# Lecture Notes: A Helical Minibinder on a Bacillales RNA Helicase

The target is an RNA helicase from Bacillales; the sequence shown may be only one domain of it.

Target sequence: MLKKLTYYIDQGNGTYKPFYEYKAPDVGIDEFYARQLCTYFIMRGTQYELLANEMEGDEDVLVLKEVGRNYPALDEENFHGKGLYIEFRSHDERENYKKLVLLAVNTHFEIIRYLLKDIVDVPGQGLMETTSTEIDEDRSVYVIYVKPLEEDVA

Starting binder, an 84-residue minibinder: MELTSKEIERAMRKLDRKYNQRSNILYQLLREIREEAESDPDSDDSPFSRSNRRLHRFVQDLLSSLKRDYQRAYRELDRLRRRR

The predicted pose of the binder on its target:
């Protein structure tokens, strides 16, 4: 039975630094696995990319690589203590990755459903292609970046 | 626009890696749900047992959907590979 999830930062010299640790029962099994389905992680203003997830006994380990500084949008909200949300954003630099919609959900199982899809039904927008998945640990929110389907008449 | 043989092979490898990673996570989640149910053997028809069966079915449905998406994508790439 999984009891702990730990993030390690790859230092680039064969060493790894522990960063965040999540433990049962504070974190349920759905939350443990929802995090492992994200490709990007925002932590203390820096973006990281998932390199590997590994098992070690009753612990799972995520190995993360620094990508660069996170550039927060002016319309970002902090969700600590406010529930579970998925923030859908446009994967379009010309639109400054604008927020399309905020979806409230009840469990991390619902988040897992969205994180697994290459094409998602975005409320108010219709079907869109997922370009990346992210957990923003600084704001306690899952972020899914999307773009229009390739039949691009708009 | 025509994909090269090398581009098709690369796309197929990416597809396989993505599917393997995602399916492995779902199989681990199914195992966790099962192990949690077995740790309470006296509650076969309890609310706990019914909740676990619903969660197990939910995750199985996700895995089935993932498999269908993978199979569809694989067949399309295989079709392109055979036409070169």

Nothing here was tested at the bench: the structures, and every effect on binding, are a model's predictions.

## R22Y with E35M

The reference, meaning the best design so far, was at first the starting binder itself. Both swaps fell on its helix 1. R22 packed on the target's L116, hydrogen-bonded to that residue's backbone and formed a salt bridge with the target's D118. E35 had no steady contact with the target.

Predicted binding strength for the R22Y, E35M mutant was lower than for the reference, which stayed unchanged. The model did not settle on a placement for either new side chain. A likely factor is charge: tyrosine cannot replace arginine's salt bridge to an acid. E35M may also have contributed.

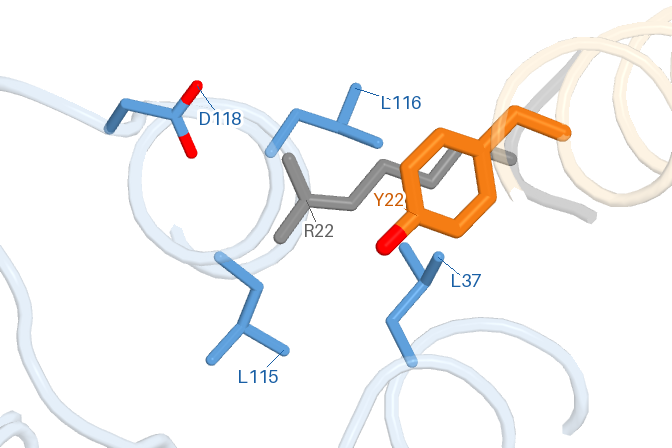
Close-up of R22Y laid onto the earlier design's pose, with the old side chain in gray, the new one in orange and target residues L37, L115, L116 and D118 in blue. The close-ups each come from a single predicted structure, whose polar contacts are dashed; the discussion ignores those that don't recur across predictions.

## L29F with E35I

Binder residue L29, also on helix 1, packed against the target's I29, Y33 and F109, a largely greasy patch. E35 again had no steady partner. The mutant put a larger aromatic ring at 29 and a greasy side chain at 35.

Scored L29F with E35I. Predicted verdict: loss. The reference was kept. Neither new side chain had a reliable modelled position, so there were no new contacts to explain the result, and the two swaps could not be told apart.

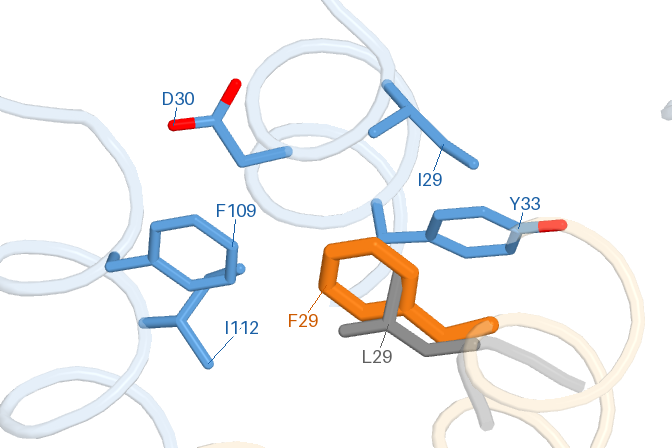
Close-up of L29F beside target residues I29, D30, Y33, F109 and I112.

## R22E

This mutant returned to R22 alone, with its packing and backbone hydrogen bond at the target's L116 and its salt bridge to D118. The swap reversed the side chain's charge.

Carrying R22E, the binder was predicted to bind worse than the reference, so R22 stayed. The position of E22 was uncertain in the model. The probable reason is simple electrostatics: an acid at 22 would face the acidic D118, where arginine had been its opposite.

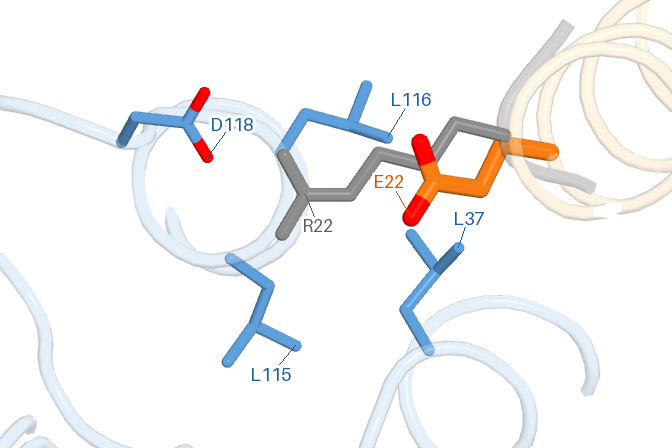
Close-up of R22E beside target residues L37, L115, L116 and D118.

## L29Y

Here L29 was changed by itself. The leucine packed on the target's I29, Y33 and F109; tyrosine offered a larger, aromatic side chain with a polar hydroxyl.

Predicted binding strength for the L29Y mutant came out lower than for the reference, and the leucine was retained. The model gave no dependable placement for Y29. One plausible reason is that the added hydroxyl was poorly suited to a patch that includes the greasy I29 and F109.

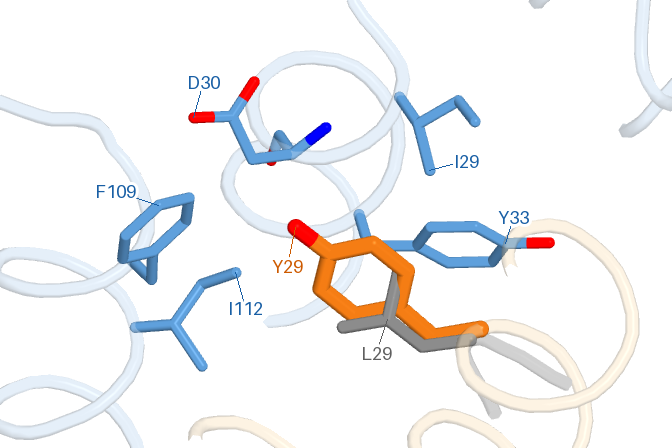
Close-up of L29Y beside target residues I29, D30, Y33, F109 and I112.

## I25F with I33F

Binder residue I25 packed on the target's Y33, Q36 and L37 from helix 1. Further along the same helix, I33 made only marginal contact with the target's I29. Both isoleucines became phenylalanines.

Scored I25F with I33F. Predicted verdict: loss. The reference did not change. Both rings lacked a trustworthy modelled position. Extra bulk may have fitted poorly, but the pair did not show which site was responsible.

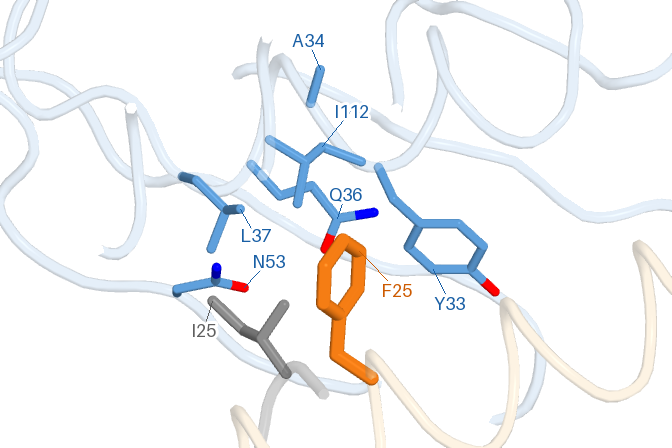
Close-up of I25F beside target residues Y33, A34, Q36, L37, N53 and I112.

## I25W with E36V

The next mutant put tryptophan, the largest natural side chain, in place of I25 and its contacts with the target's Y33, Q36 and L37. It also replaced E36, which sat on helix 1 at the fringe of the target's I29, with valine.

Carrying I25W and E36V, the binder was predicted to bind worse than the reference, and neither swap was adopted. The model left both new side chains without a firm location. Tryptophan's size may have been too much for the space isoleucine had filled, though E36V could not be ruled out as a contributor.

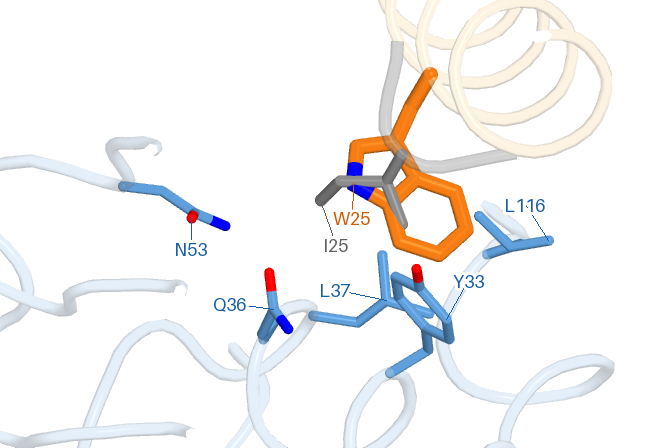
Close-up of I25W beside target residues Y33, Q36, L37, N53 and L116.

## L26Q

L26 sat on helix 1 and packed on the target's L116, one leucine against another. The swap kept a side chain of moderate length but ended it in a polar amide.

Predicted binding strength for the L26Q mutant was lower than for the reference, which kept L26. No secure placement emerged for Q26. The likely reason is polarity: an amide gains little from a greasy leucine and must give up water to sit beside it.

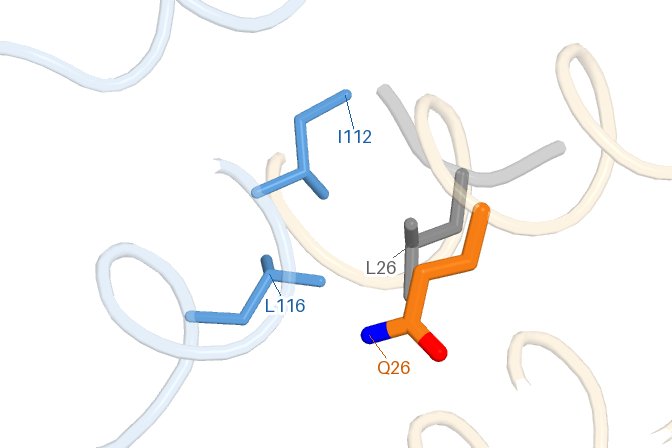
Close-up of L26Q beside target residues I112 and L116.

## E32D

E32, on helix 1, packed on the target's Y33 and hydrogen-bonded to it. Aspartate kept the negative charge on a side chain one carbon shorter.

Scored E32D. Predicted verdict: gain. The mutant became the new reference, with D32 carried forward. D32 kept the packing and hydrogen bond with the target's Y33, and added packing and a salt bridge with K3. That new pairing of opposite charges probably accounts for the improvement, since this was the only swap.

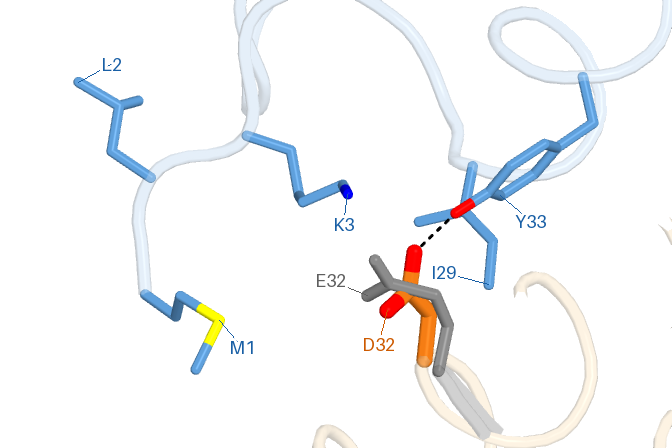
Close-up of E32D beside target residues M1, L2, K3, I29 and Y33.

## L29D with F58N

This mutant changed both helices. L29 packed on the target's I29, Y33 and F109, while F58 on helix 2 packed on F109. Both greasy side chains became polar, and D29 also carried a charge.

Carrying L29D and F58N, the binder was predicted to bind far worse than the reference, which therefore stood. Neither replacement was placed with confidence. The large drop fits the loss of greasy surface around the target's F109, although the pair did not divide the blame.

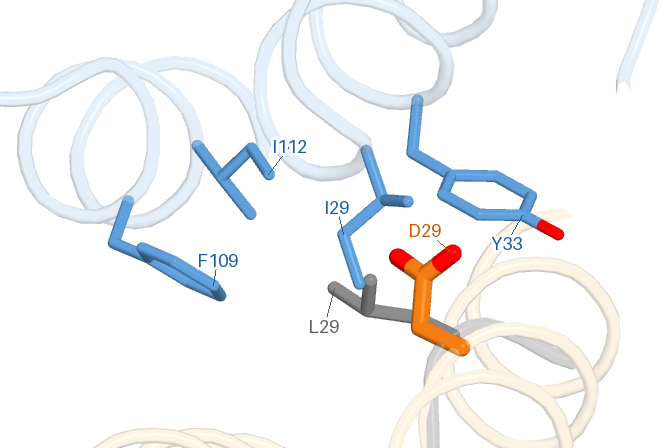
Close-up of L29D laid onto the earlier design's pose, beside target residues I29, Y33, F109 and I112.

## R31I with V59I

R31, on helix 1, lay near the target's K3, placing two positive charges close together. V59, on helix 2, packed on F109. The mutant removed the charge at 31 and enlarged the greasy side chain at 59.

Predicted binding strength for the R31I, V59I mutant was lower than for the reference, so both original residues remained. I31 had no steady contact with the target, and I59 still packed on F109. The contacts do not explain the loss; relieving a like-charge approach might even have been expected to help.

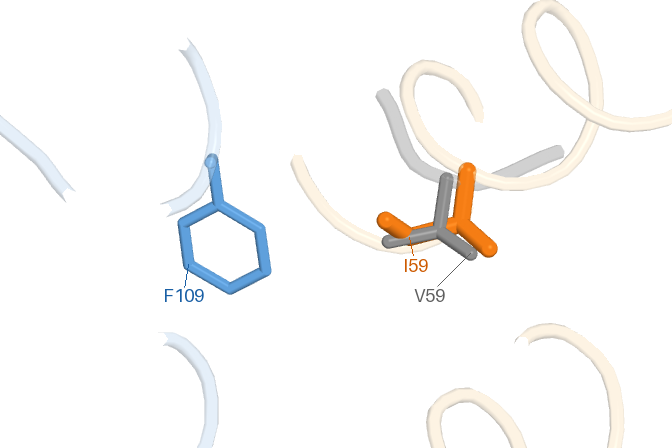
Close-up of V59I beside target residue F109.

## Q28R with R31K

Q28 packed on the target's Y33 and M55 from helix 1. R31 again stood near K3 with a matching charge. The swaps put a positive charge at 28 and kept one at 31.

Scored Q28R with R31K. Predicted verdict: a large gain. Both swaps entered the reference. R28 kept the packing on Y33 and M55 and added a salt bridge with the target's D60. K31 had no steady contact, and a hydrogen bond from the binder's S65 to the target's K117 disappeared. The new salt bridge is a plausible source of the gain, but R31K was not tested separately.

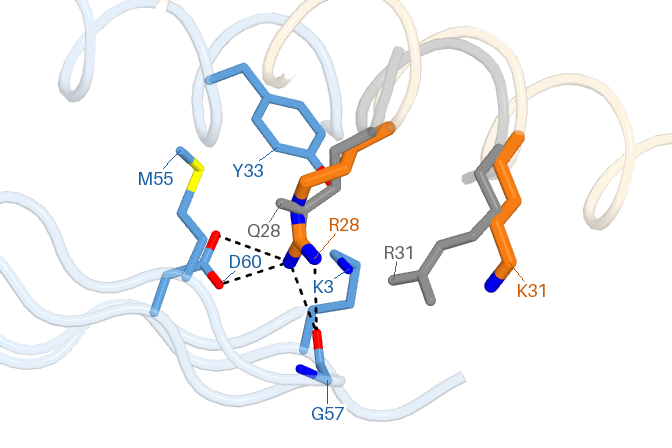
Close-up of Q28R and R31K beside target residues K3, Y33, M55, G57 and D60.

## L62F

L62, on helix 2, packed on the target's R113 and L116. Phenylalanine offered a larger greasy surface at the same place.

Carrying L62F, the binder was predicted to bind far worse than the reference, and L62 was kept. Yet F62 still packed on R113 and L116, added F109 and I112, and was accompanied by a restored hydrogen bond between the binder's S65 and the target's K117. The contact list does not explain so large a loss. Crowding by the bigger ring is possible, but only a guess.

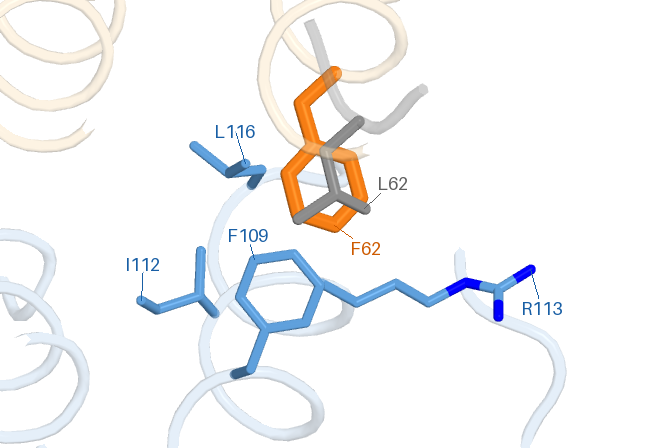
Close-up of L62F beside target residues F109, I112, R113 and L116.

## A11R with Q21Y

A11 had no steady contact with the target. Q21, further along helix 1, only grazed the target's Q36 and N53. The mutant introduced a charged side chain at 11 and an aromatic one with a hydroxyl at 21.

Predicted binding strength for the A11R, Q21Y mutant was higher than for the reference, and both swaps were carried forward. Y21 packed on Q36 and N53 and hydrogen-bonded to N53 and to the backbone of Q36. R11 still had no steady partner. Tyrosine's mix of ring and hydroxyl suits this polar edge, though the pair was tested only together.

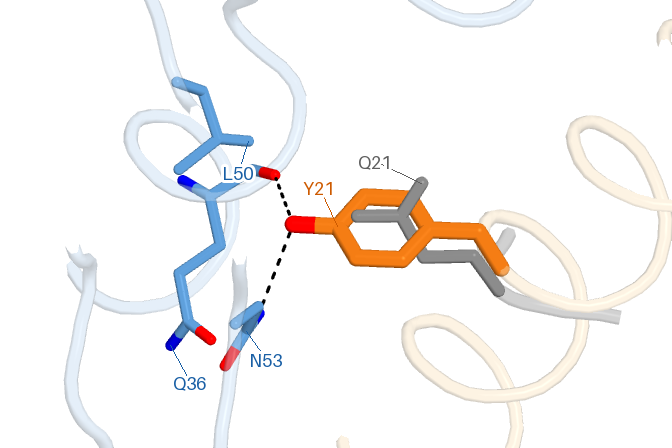
Close-up of Q21Y beside target residues Q36, L50 and N53.

## L26Y with E36R

L26 packed on the target's L116. E36, now at the margin of both M1 and I29, made little contact. Both swaps were on helix 1: one brought in a larger aromatic side chain, the other reversed a charge.

Scored L26Y with E36R. Predicted verdict: a large loss. The reference was left as it was. Y26 had no steady contact with the target, R36 only brushed I29, and the salt bridge between the binder's D69 and the target's K117 was lost. The vanished L116 packing probably contributed, but E36R was changed at the same time.

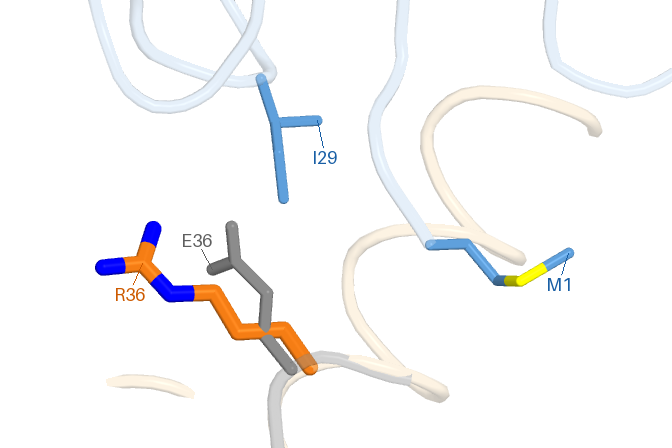
Close-up of E36R beside target residues M1 and I29.

## I25K with R28A

I25 packed on the target's Y33, Q36 and L37. R28 packed on Y33 and M55 and held its salt bridge with D60. The mutant gave 25 a charge and took one away from 28.

Carrying I25K and R28A, the binder was predicted to bind worse than the reference, which retained I25 and R28. K25 kept its three packing partners and gained hydrogen bonds to Q36 and N53. A28 touched only Y33. The binder's S65 regained its hydrogen bond to K117, while Y21 no longer packed on Q36. Losing the salt bridge to D60 may have outweighed the new polar contacts, but the effects were not separated.

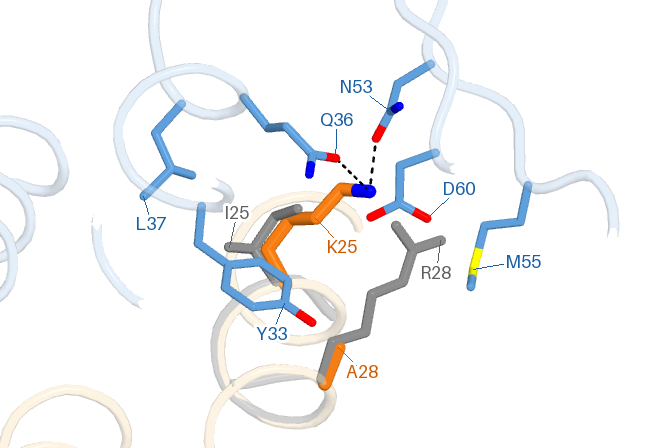
Close-up of I25K and R28A beside target residues Y33, Q36, L37, N53, M55 and D60.

## D32E with L55V

D32 packed on the target's M1, K3, I29 and Y33, with a salt bridge to K3 and a hydrogen bond to Y33. L55, on helix 2, packed on F109. One swap lengthened the acid; the other trimmed a greasy side chain.

Predicted binding strength for the D32E, L55V mutant was about level with the reference, and neither swap was carried forward. E32 lost only the packing on M1, keeping the salt bridge and hydrogen bond, and V55 still packed on F109. Such similar chemistry plausibly left the balance little changed.

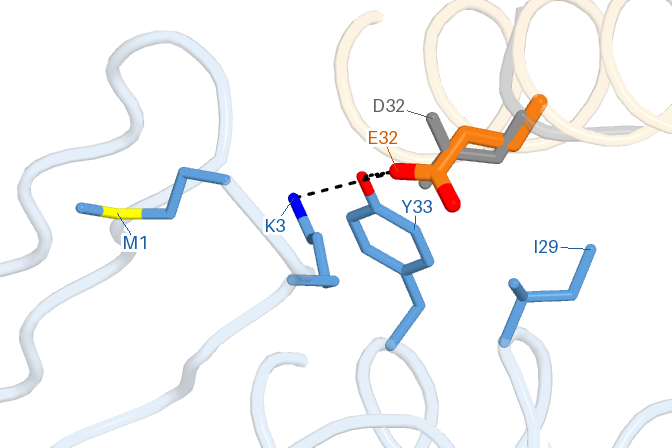
Close-up of D32E beside target residues M1, K3, I29 and Y33.

## I25N

This mutant changed I25 alone, replacing a greasy side chain that packed on the target's Y33, Q36 and L37 with a smaller polar one.

Scored I25N. Predicted verdict: loss. I25 stayed in the reference. N25 still packed on Y33 and L37 but not on Q36, and Y21 also lost its packing on Q36. The S65 hydrogen bond to K117 returned without rescuing the prediction. Asparagine probably offered too little greasy surface here.

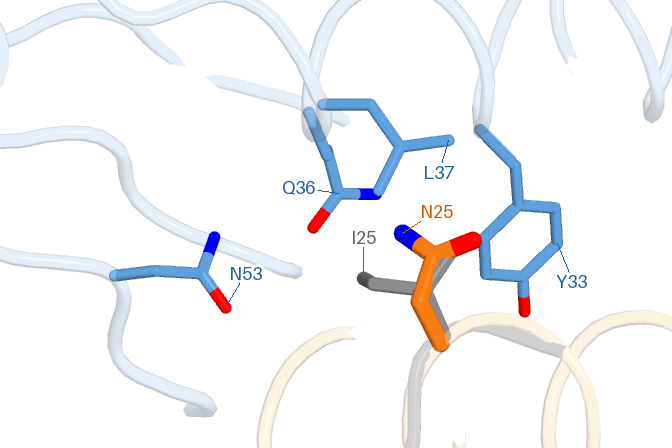
Close-up of I25N beside target residues Y33, Q36, L37 and N53.

## L29F with F58A

L29 on helix 1 packed on the target's I29, Y33 and F109, and F58 on helix 2 also packed on F109. The mutant enlarged the first side chain and sharply reduced the second.

Carrying L29F and F58A, the binder was predicted to bind about as well as the reference, which was retained. F29 kept its former contacts and added D30 and I112, while A58 still touched F109. L62 gained packing on F109 and I33 lost it. The larger ring may have compensated for the smaller neighbor.

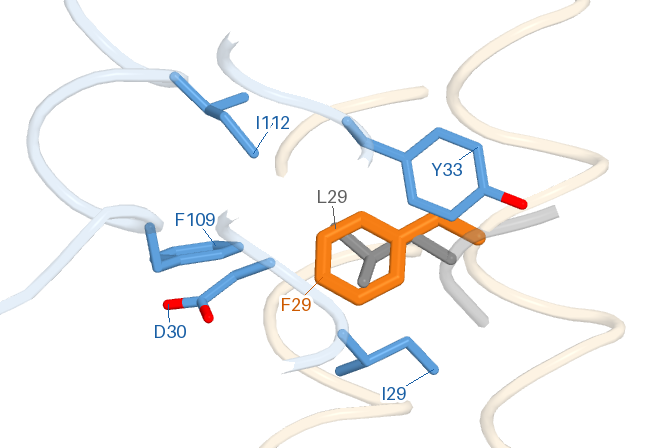
Close-up of L29F beside target residues I29, D30, Y33, F109 and I112.

## I25V with L62F

I25 packed on the target's Y33, Q36 and L37 from helix 1, and L62 on R113 and L116 from helix 2. Valine was one carbon smaller than isoleucine; phenylalanine was bulkier than leucine.

Predicted binding strength for the I25V, L62F mutant was lower than for the reference, so both swaps were dropped. V25 lost the packing on Q36, and F62 reached F109 and I112 as well as its original partners. Since L62F alone had already been predicted to do far worse, this loss could not be assigned to valine.

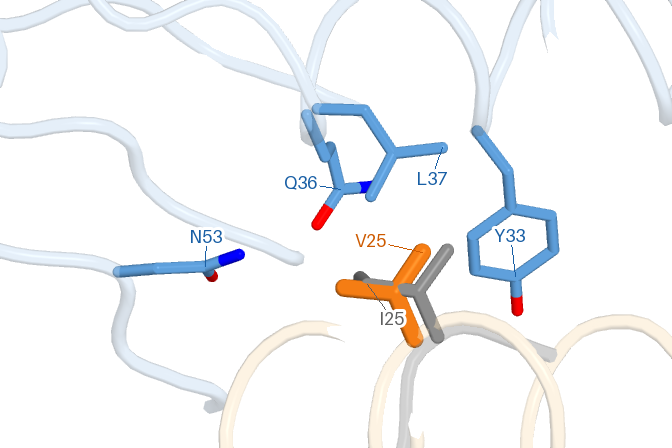
Close-up of I25V beside target residues Y33, Q36, L37 and N53.

## The Best Design

The best design was the reference established with A11R and Q21Y. It also carried E32D, Q28R and R31K, and was predicted to bind far better than the starting binder.

Final binder sequence: MELTSKEIERRMRKLDRKYNYRSNILYRLLKDIREEAESDPDSDDSPFSRSNRRLHRFVQDLLSSLKRDYQRAYRELDRLRRRR

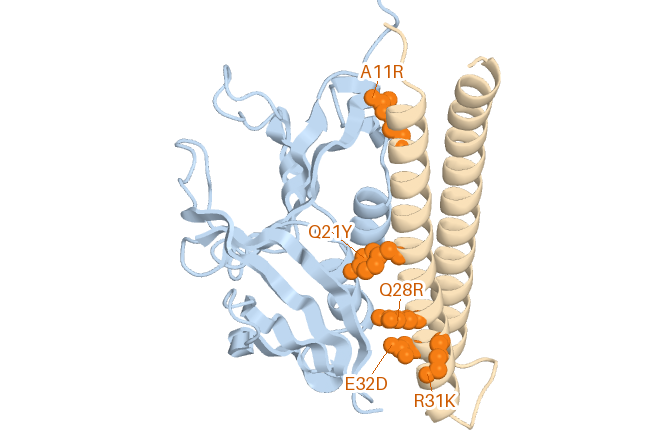
The whole final complex, with the target in pale blue, the binder in pale orange and the side chains that differ from the start as orange spheres.

## What This Target Wants from a Binder

The predictions favored a greasy center framed by well-matched charges. At the center, binder residues L29, I33, L55, F58 and V59 gathered around the target's F109. Position 29 favored a greasy side chain: tyrosine lost, and aspartate lost heavily alongside F58N. Phenylalanine held level only when F58 became alanine, so these neighbors are best designed together.

Position 25 favored isoleucine. Every replacement tested there lost, but only asparagine was tested alone. Position 26 favored leucine against the target's L116, and glutamine was the clean evidence against polarity there. At 62, leucine was favored over phenylalanine, even though phenylalanine made more contacts. A longer contact list did not guarantee better predicted binding.

Around the center, charge mattered. Arginine at 22 suited the target's D118, and both tyrosine and glutamate did worse. An acid at 32 suited K3; aspartate improved on glutamate in the original setting, but the return to glutamate with L55V was about level. Arginine at 28 could pair with D60, and tyrosine at 21 could engage Q36 and N53. Both arrived in winning pairs, so their individual shares remain uncertain.

For a new binder, the predictions favor keeping the F109 and L116 contacts greasy, matching D118 and D60 with positive side chains and K3 with an acid, and using a side chain such as tyrosine at the polar edge. They advise against polar swaps in the greasy center, acids facing D118, and extra bulk added only to gain contacts.